The target was the Methylated-DNA-[protein]-cysteine S-methyltransferase DNA binding domain-containing protein from Bacteria.

Target sequence: MTTGDHSPFTAQVLAVLRSIPRGRVLSYGDVAALSGSPRAARQVVRILSTMSTRYNLPWHRVIGKDGAIRLPRGGGYEEQEAELRSEGVEVAEGKVDLVRFRADMEEVQIRSQGIQNR

Starting nanobody, numbered sequentially along the chain: QVQLVESGGGLVQTGDSLRLSCAASGRTISDYNVGWFRQAPGKERELVAAIIILINKPYYADFAKGRFTISRDNAKNMLYLRMSSLKPEDTAVYYCAASRDGFNVLSPEGYDYWGQGTQVTVSS

Structure prediction before any mutation:
């Protein structure tokens, strides 16, 4: 499936998600903003929830704006924690230190535009 | 909009097996979190099992582990619950449910679409 099969917003979300570097995180709101709709964080959640497996998206790199893992225990929390830790991201009491681990938004934006332009 | 219709309930004896089916229509459920819930008289509706699409894994309540299997058939737009080693404590109305919300998938509040329920009664 290609990005041409999706709305422009969804296509940009996919490109942004694929542009988050290994070992870095963004919030749902960060992804929405980089995708052109800064108020669409709920739509980002729905895209991640329903499309991540099929499109092999790095859903584990997206967290709450306070650094918190939003997935419930037994419902994705442990998997996200483990995937983040496997990338060198510290997770303490369900939170990531955004000062240390938030991705550079300009770098992600540039990378995502390269994906869209290809 | 998804419509869900359960079937396969009935009266069985302790130790029997039973397969519940849930037919979905209106939209394909392949991209939905799907689950089975149950409600016994005088009790709250509780999760039995779910398929959590984000992690592509089933989740089972403790009482269901080792006895129940959730599965789905995307081509037929069907969800199933195979129940084995049934006990009188499993007597309940069983509900099929679906949601696109990725956060609250282990409780009834996280599900948007519900079937009417099918009665399972397990006699001693």

The structures and binding effects described here, however plausible, were computed rather than measured.

The first step tried the binder substitution I53F, in CDR2, against the target: probably a large impairment. I53 had made a backbone hydrogen bond to target T53, whereas the phenylalanine variant could not be placed reliably on the target. A backbone bond needs no particular side chain, so the ring may have crowded its surroundings or altered the loop. The starting design remained the parent sequence, the best so far and the basis for the next step.

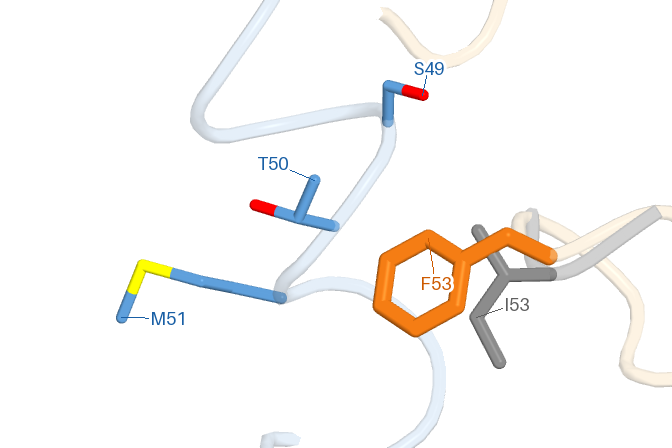
I53F laid onto the earlier design's pose near target S49, T50 and M51, with the old side chain in gray, the new one in orange and target residues in blue. Throughout, dashed lines are the polar contacts of just the one model drawn; the text goes by what most predictions agree on, which may be fewer bonds.

According to the prediction, the L106I variant, changed in CDR3, bound far worse than the parent sequence. L106 had rested against target G74, and with isoleucine no convincing binding arrangement emerged. The two side chains are the same size, but isoleucine branches closer to the backbone, which suggested that shape mattered here.

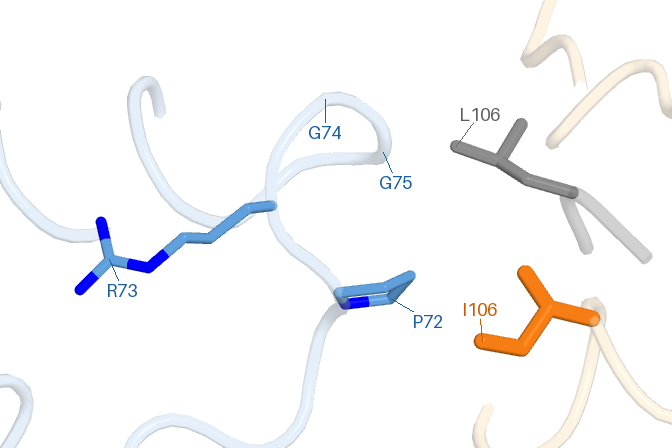
L106I beside target P72, R73, G74 and G75.

Introduced into CDR2, L54F was a large setback for predicted binding. L54 had packed against target W59 and L71 while its backbone hydrogen-bonded to target T53. The variant's position on the target was uncertain. Phenylalanine preserved the hydrophobic character, so its larger, rigid ring was the likelier problem.

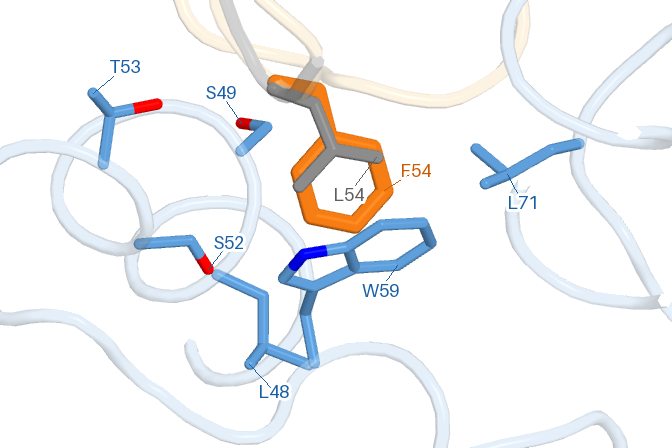
L54F among target L48, T53, W59 and L71.

Next came N56G in CDR2: a probable impairment. Neither residue held a steady contact with the target, but the neighboring binder residue I55 lost its packing on target W59 and picked up target G75. Glycine frees the backbone, and it may have loosened a loop that positioned other side chains.

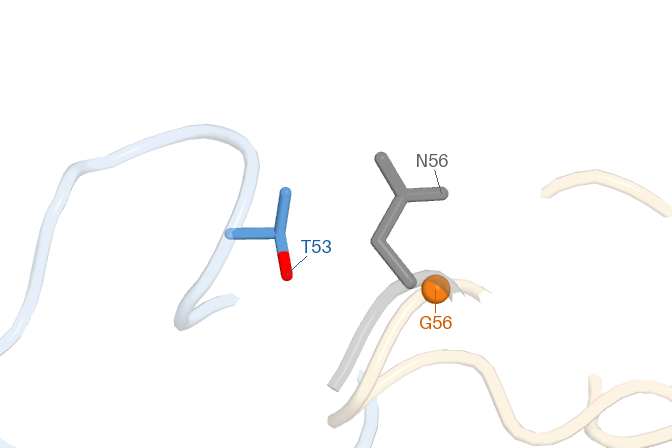
N56G near target T53.

The I52N variant, also in CDR2, was predicted to bind far worse than the parent sequence. I52 had lain against target G75, and asparagine left the complex without a dependable model. Glycine exposes its backbone to close packing, and a polar amide was perhaps a poor replacement for the hydrocarbon covering it.

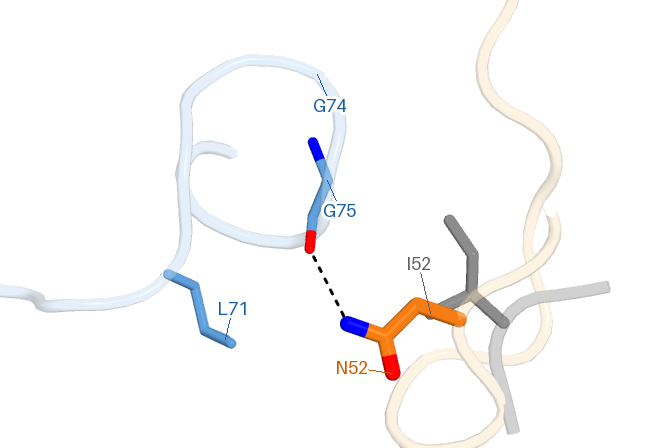
I52N beside target L71, G74 and G75.

In CDR3, R100D was an improvement for modelled binding. R100 had made a backbone hydrogen bond to target S49, while D100 instead packed against target R46 and formed a salt bridge with it. Binder I55 also gained contact with target G75. Reversing the charge plausibly helped by putting a carboxylate near a positive target side chain. This variant became the parent sequence.

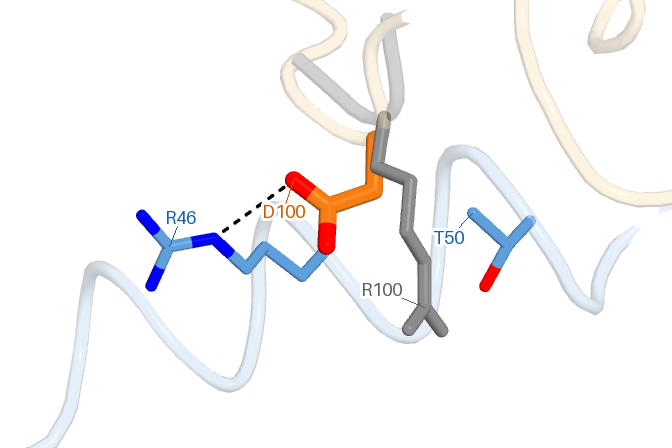
R100D with target R46 and T50.

F103D followed in CDR3: a probable impairment. The phenylalanine had packed against target Y28, V45 and R70, but aspartate only grazed target Y28, R70, L71 and P72. Unlike D100, it formed no salt bridge despite having an arginine nearby. A charged group is costly to remove from water, and this one apparently gave up nonpolar packing for little in return.

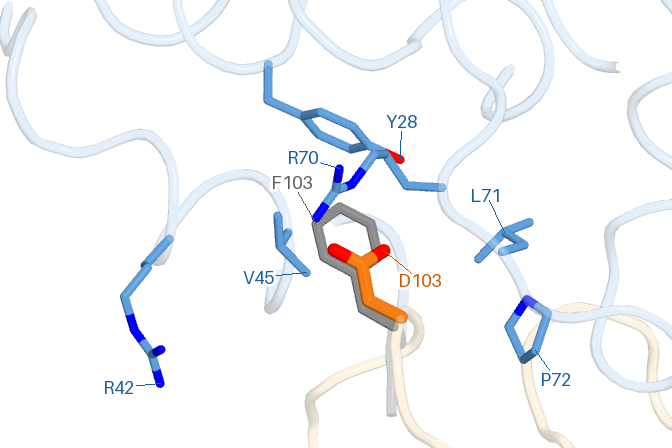
F103D among target Y28, V45, R70, L71 and P72.

According to the prediction, the CDR3 variant G102M bound better than the parent sequence. Glycine had only brushed target V45, S49, L71 and P72. Methionine packed against target Y28, V45, L48, S49 and L71, and binder D100 and D101 gained backbone hydrogen bonds to target S49. The long, flexible side chain seemed to fill a largely hydrophobic space that glycine had left empty. G102M joined R100D in the parent sequence.

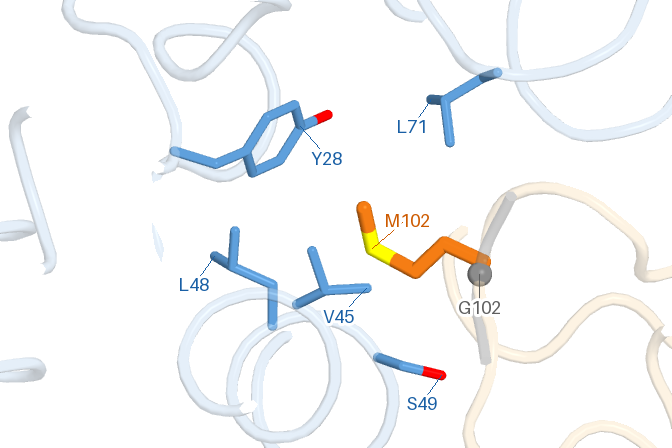
G102M among target Y28, V45, L48, S49 and L71.

Introduced into this binder, L54Q was a setback for predicted binding. Glutamine kept leucine's contact with target W59, lost that with target L71, and hydrogen-bonded to the backbone of target L48 and S49. Elsewhere, binder L106 gained packing on target G74, but I55 left target G75 and D101 lost its bond to target S49. The new hydrogen bonds may not have repaid the cost of placing an amide in nonpolar surroundings.

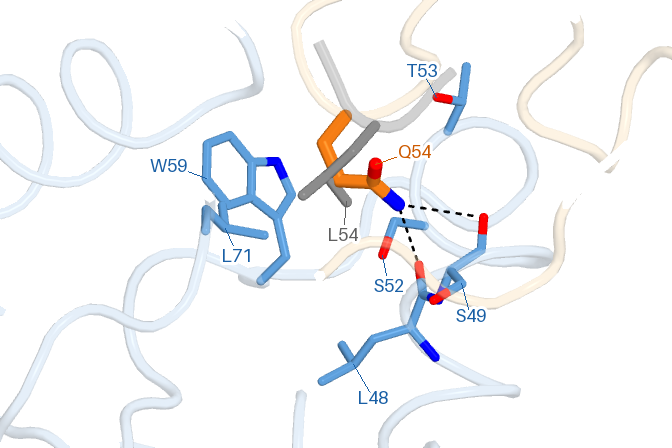
L54Q among target L48, S49, W59 and L71.

The next step was M102F: a probable impairment. Phenylalanine reached the same target residues as methionine, but binder F103 lost its packing on target L71, I55 lost target G75, and the bond from D101 to target S49 disappeared. A rigid ring may have fitted this space only by displacing other parts of the binder.

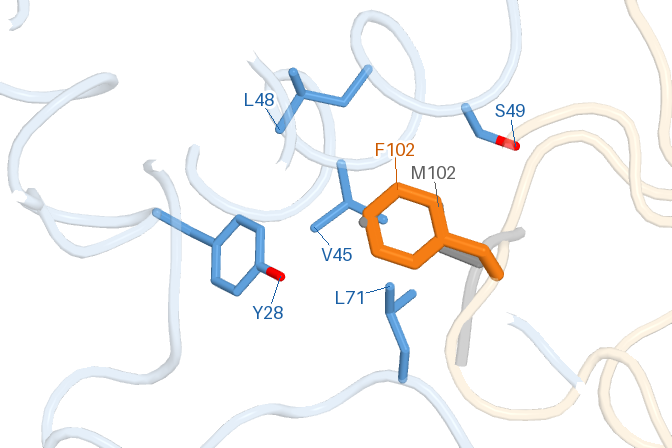
M102F among target Y28, V45, L48, S49 and L71.

The L54V variant was predicted to bind about as well as the parent sequence, and it was not carried forward. Valine still packed against target W59 but no longer against target L71, and the contacts of binder I55 with target G75 and D101 with target S49 were lost. Glutamine had lost these too, which pointed to its polarity as the trouble. Position 54 appeared to prefer a modest aliphatic side chain to an amide or a ring.

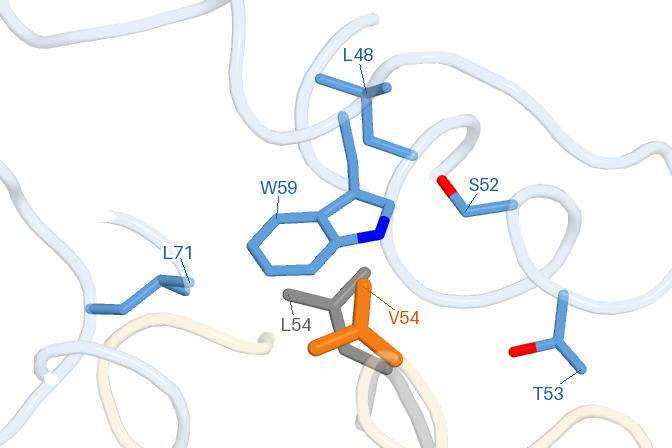
L54V among target L48, T53, W59 and L71.

Placed in CDR2, I55L was a large setback for computed binding. Leucine kept isoleucine's contacts with target W59, G75, G76 and E79, so the local packing did not explain the result. Farther away, binder D31 lost a salt bridge to target R54, and I53 and D100 lost backbone hydrogen bonds to target T53 and S49, respectively. New packing of I53 on target T50 and L106 on target G74 evidently did not compensate. The altered branching may have shifted how the whole binder sat.

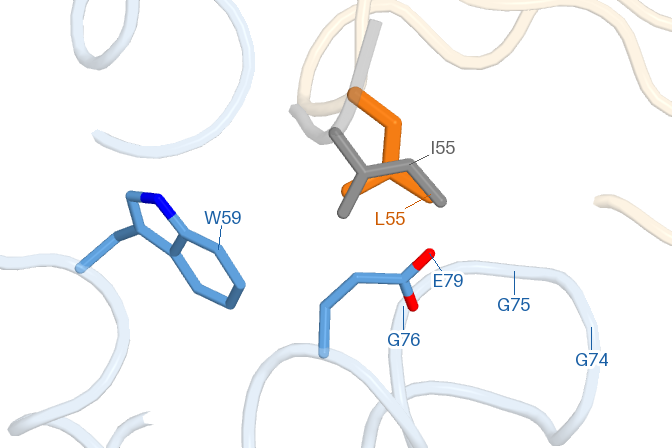
I55L beside target W59, G75, G76 and E79.

Then came Y59Q in CDR2: probably a wash. Glutamine packed against target G74, as tyrosine had, and added a hydrogen bond to its backbone. Binder L106 moved from target P72 to G74, while M102 lost contact with target Y28. The gains and losses seemed to cancel, and the parent sequence kept its tyrosine.

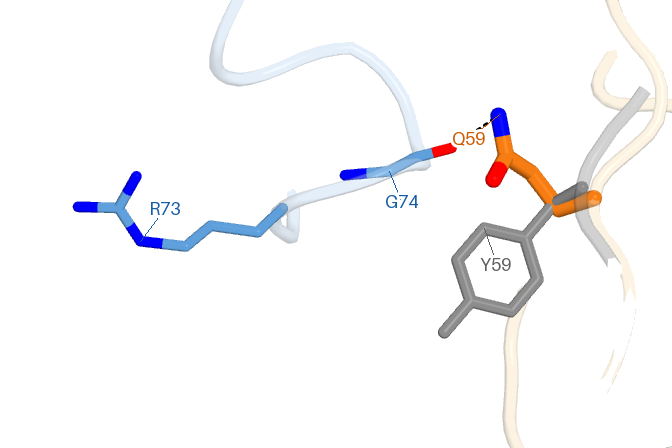
Y59Q beside target R73 and G74.

According to the prediction, I52N, now made alongside R100D and G102M, bound far worse than the parent sequence. This time the contacts could be read. Asparagine traded the packing on target G75 for a hydrogen bond to that residue's backbone, and binder D101 lost its bond to target S49. As at position 54, a new hydrogen bond appeared to be a poor exchange for nonpolar contact.

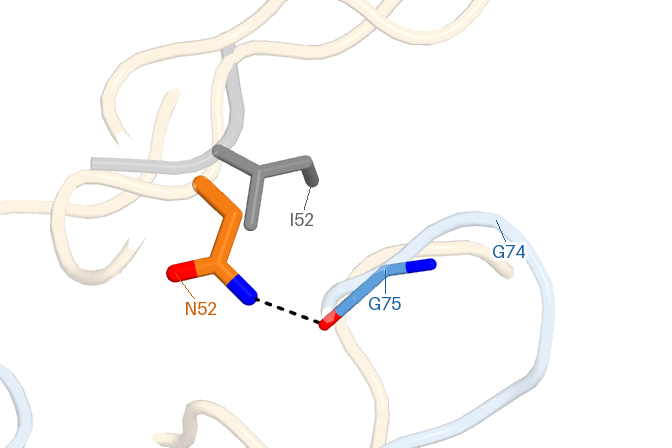
I52N beside target G74 and G75.

Introduced into this binder, M102I was a neutral change for predicted binding. Isoleucine retained contact with target Y28, V45, S49 and L71, though not L48, and binder L106 gained packing on target G74. The site thus seemed to suit either of these nonaromatic hydrophobic residues better than glycine or phenylalanine. Methionine stayed in the parent sequence.

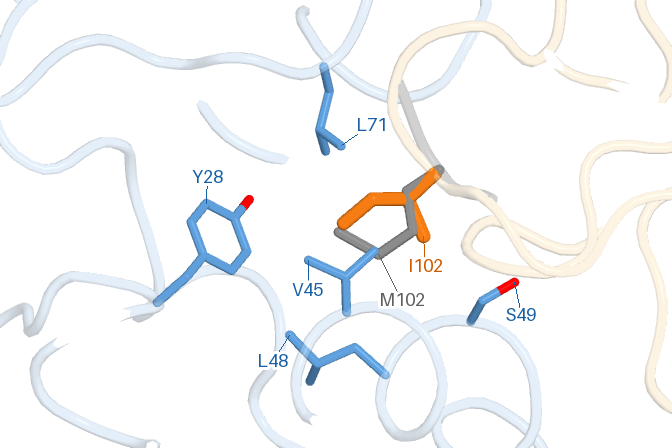
M102I among target Y28, V45, L48, S49 and L71.

F103V came next: a probable improvement. Valine kept the packing on target V45 and R70 and gave up target Y28 and L71. Binder D112 gained a salt bridge to target R46, while L54 lost target L71, I55 lost target W59, and D101 lost its bond to target S49. With M102 already covering target Y28 and L71, a smaller neighbor may have let CDR3 settle more favorably, while preserving nonpolar contact that aspartate had not supplied. F103V entered the parent sequence.

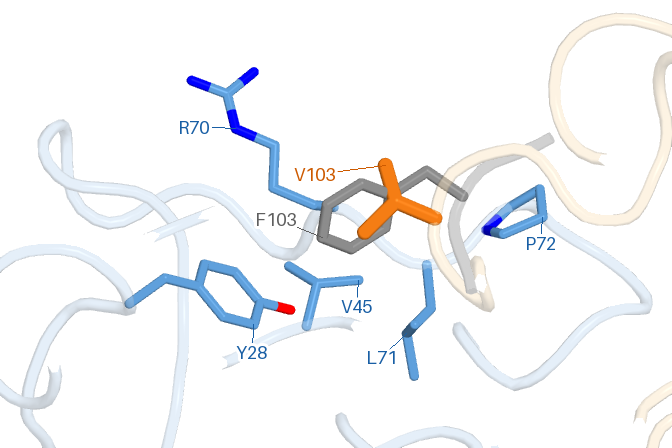
F103V among target Y28, V45, R70 and L71.

The I52H variant was predicted to bind far worse than this parent sequence. Histidine still packed against target G75 and added a hydrogen bond to its backbone, but binder I55 lost contact with the same glycine. These small changes hardly accounted for so large a drop, though a polar ring may have fitted poorly in isoleucine's place.

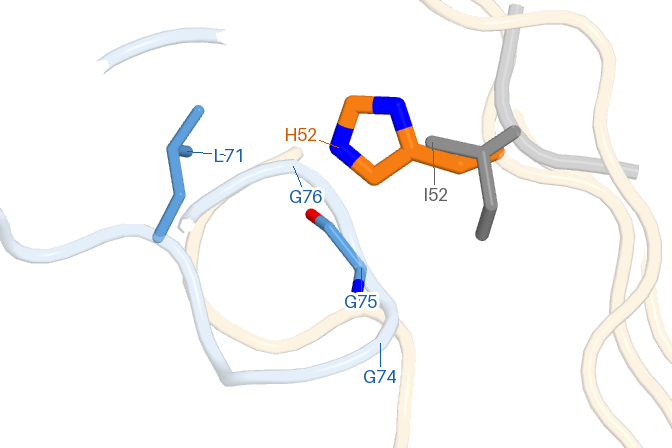
I52H beside target L71, G74, G75 and G76.

At the same position, I52F was a large setback for modelled binding. Where isoleucine had sat against target G75, phenylalanine yielded no trustworthy placement of the binder. Taken with asparagine and histidine, this suggested that the position needed isoleucine's compact aliphatic shape as well as its hydrophobicity.

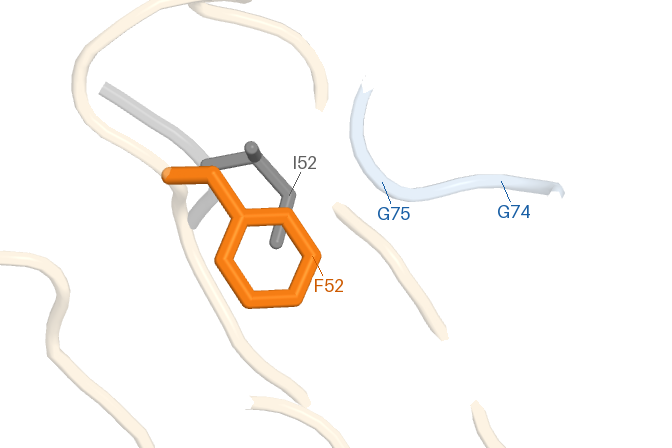
I52F laid onto the earlier design's pose beside target G74 and G75.

The best design overall carried R100D, G102M and F103V, all in CDR3. It had a confidently modelled interface and was predicted to bind far better than the starting nanobody.

Final sequence: QVQLVESGGGLVQTGDSLRLSCAASGRTISDYNVGWFRQAPGKERELVAAIIILINKPYYADFAKGRFTISRDNAKNMLYLRMSSLKPEDTAVYYCAASDDMVNVLSPEGYDYWGQGTQVTVSS

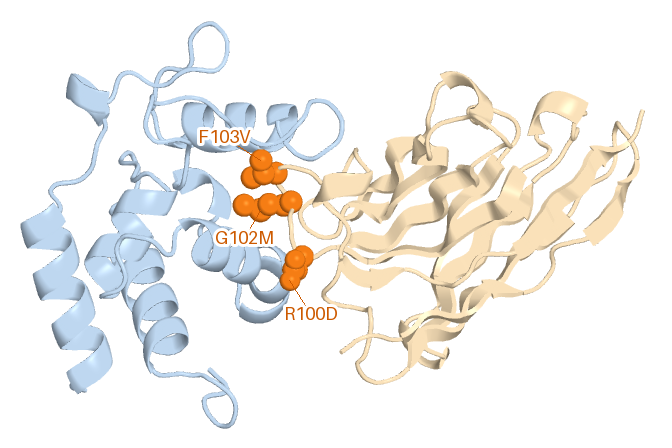
The final complex, with the target in pale blue, the binder in pale orange and the side chains introduced by R100D, G102M and F103V as orange spheres.

Overall, the predictions favored a binder that combined fitted nonpolar packing with complementary charges. In CDR3, they favored aspartate at 100, which joined binder D112 in pairing with target R46. Position 102 was best served by methionine or isoleucine against the target surface around Y28, S49 and L71, and, alongside M102, position 103 by a small hydrophobic valine against target V45 and R70. The final model also had backbone hydrogen bonds from binder D100 and M102 to target S49, and salt bridges from binder D31 to target R54 and from binder K57 to target E79, although D31, K57 and D112 were never varied.

Elsewhere, the predictions favored keeping the binder's aliphatic side chains: I52 against target G75, leucine or valine at 54 against target W59, I55 against target G75, G76 and E79, and L106 against target P72. Binder position 59 accepted tyrosine or glutamine against target G74. The changes to avoid, by these predictions, were aromatic rings at binder positions 52, 53, 54 and 102, polar replacements at 52 and 54 even when they added hydrogen bonds, aspartate at 103, glycine at 56 or 102, and the seemingly harmless exchange of leucine and isoleucine at 55 and 106.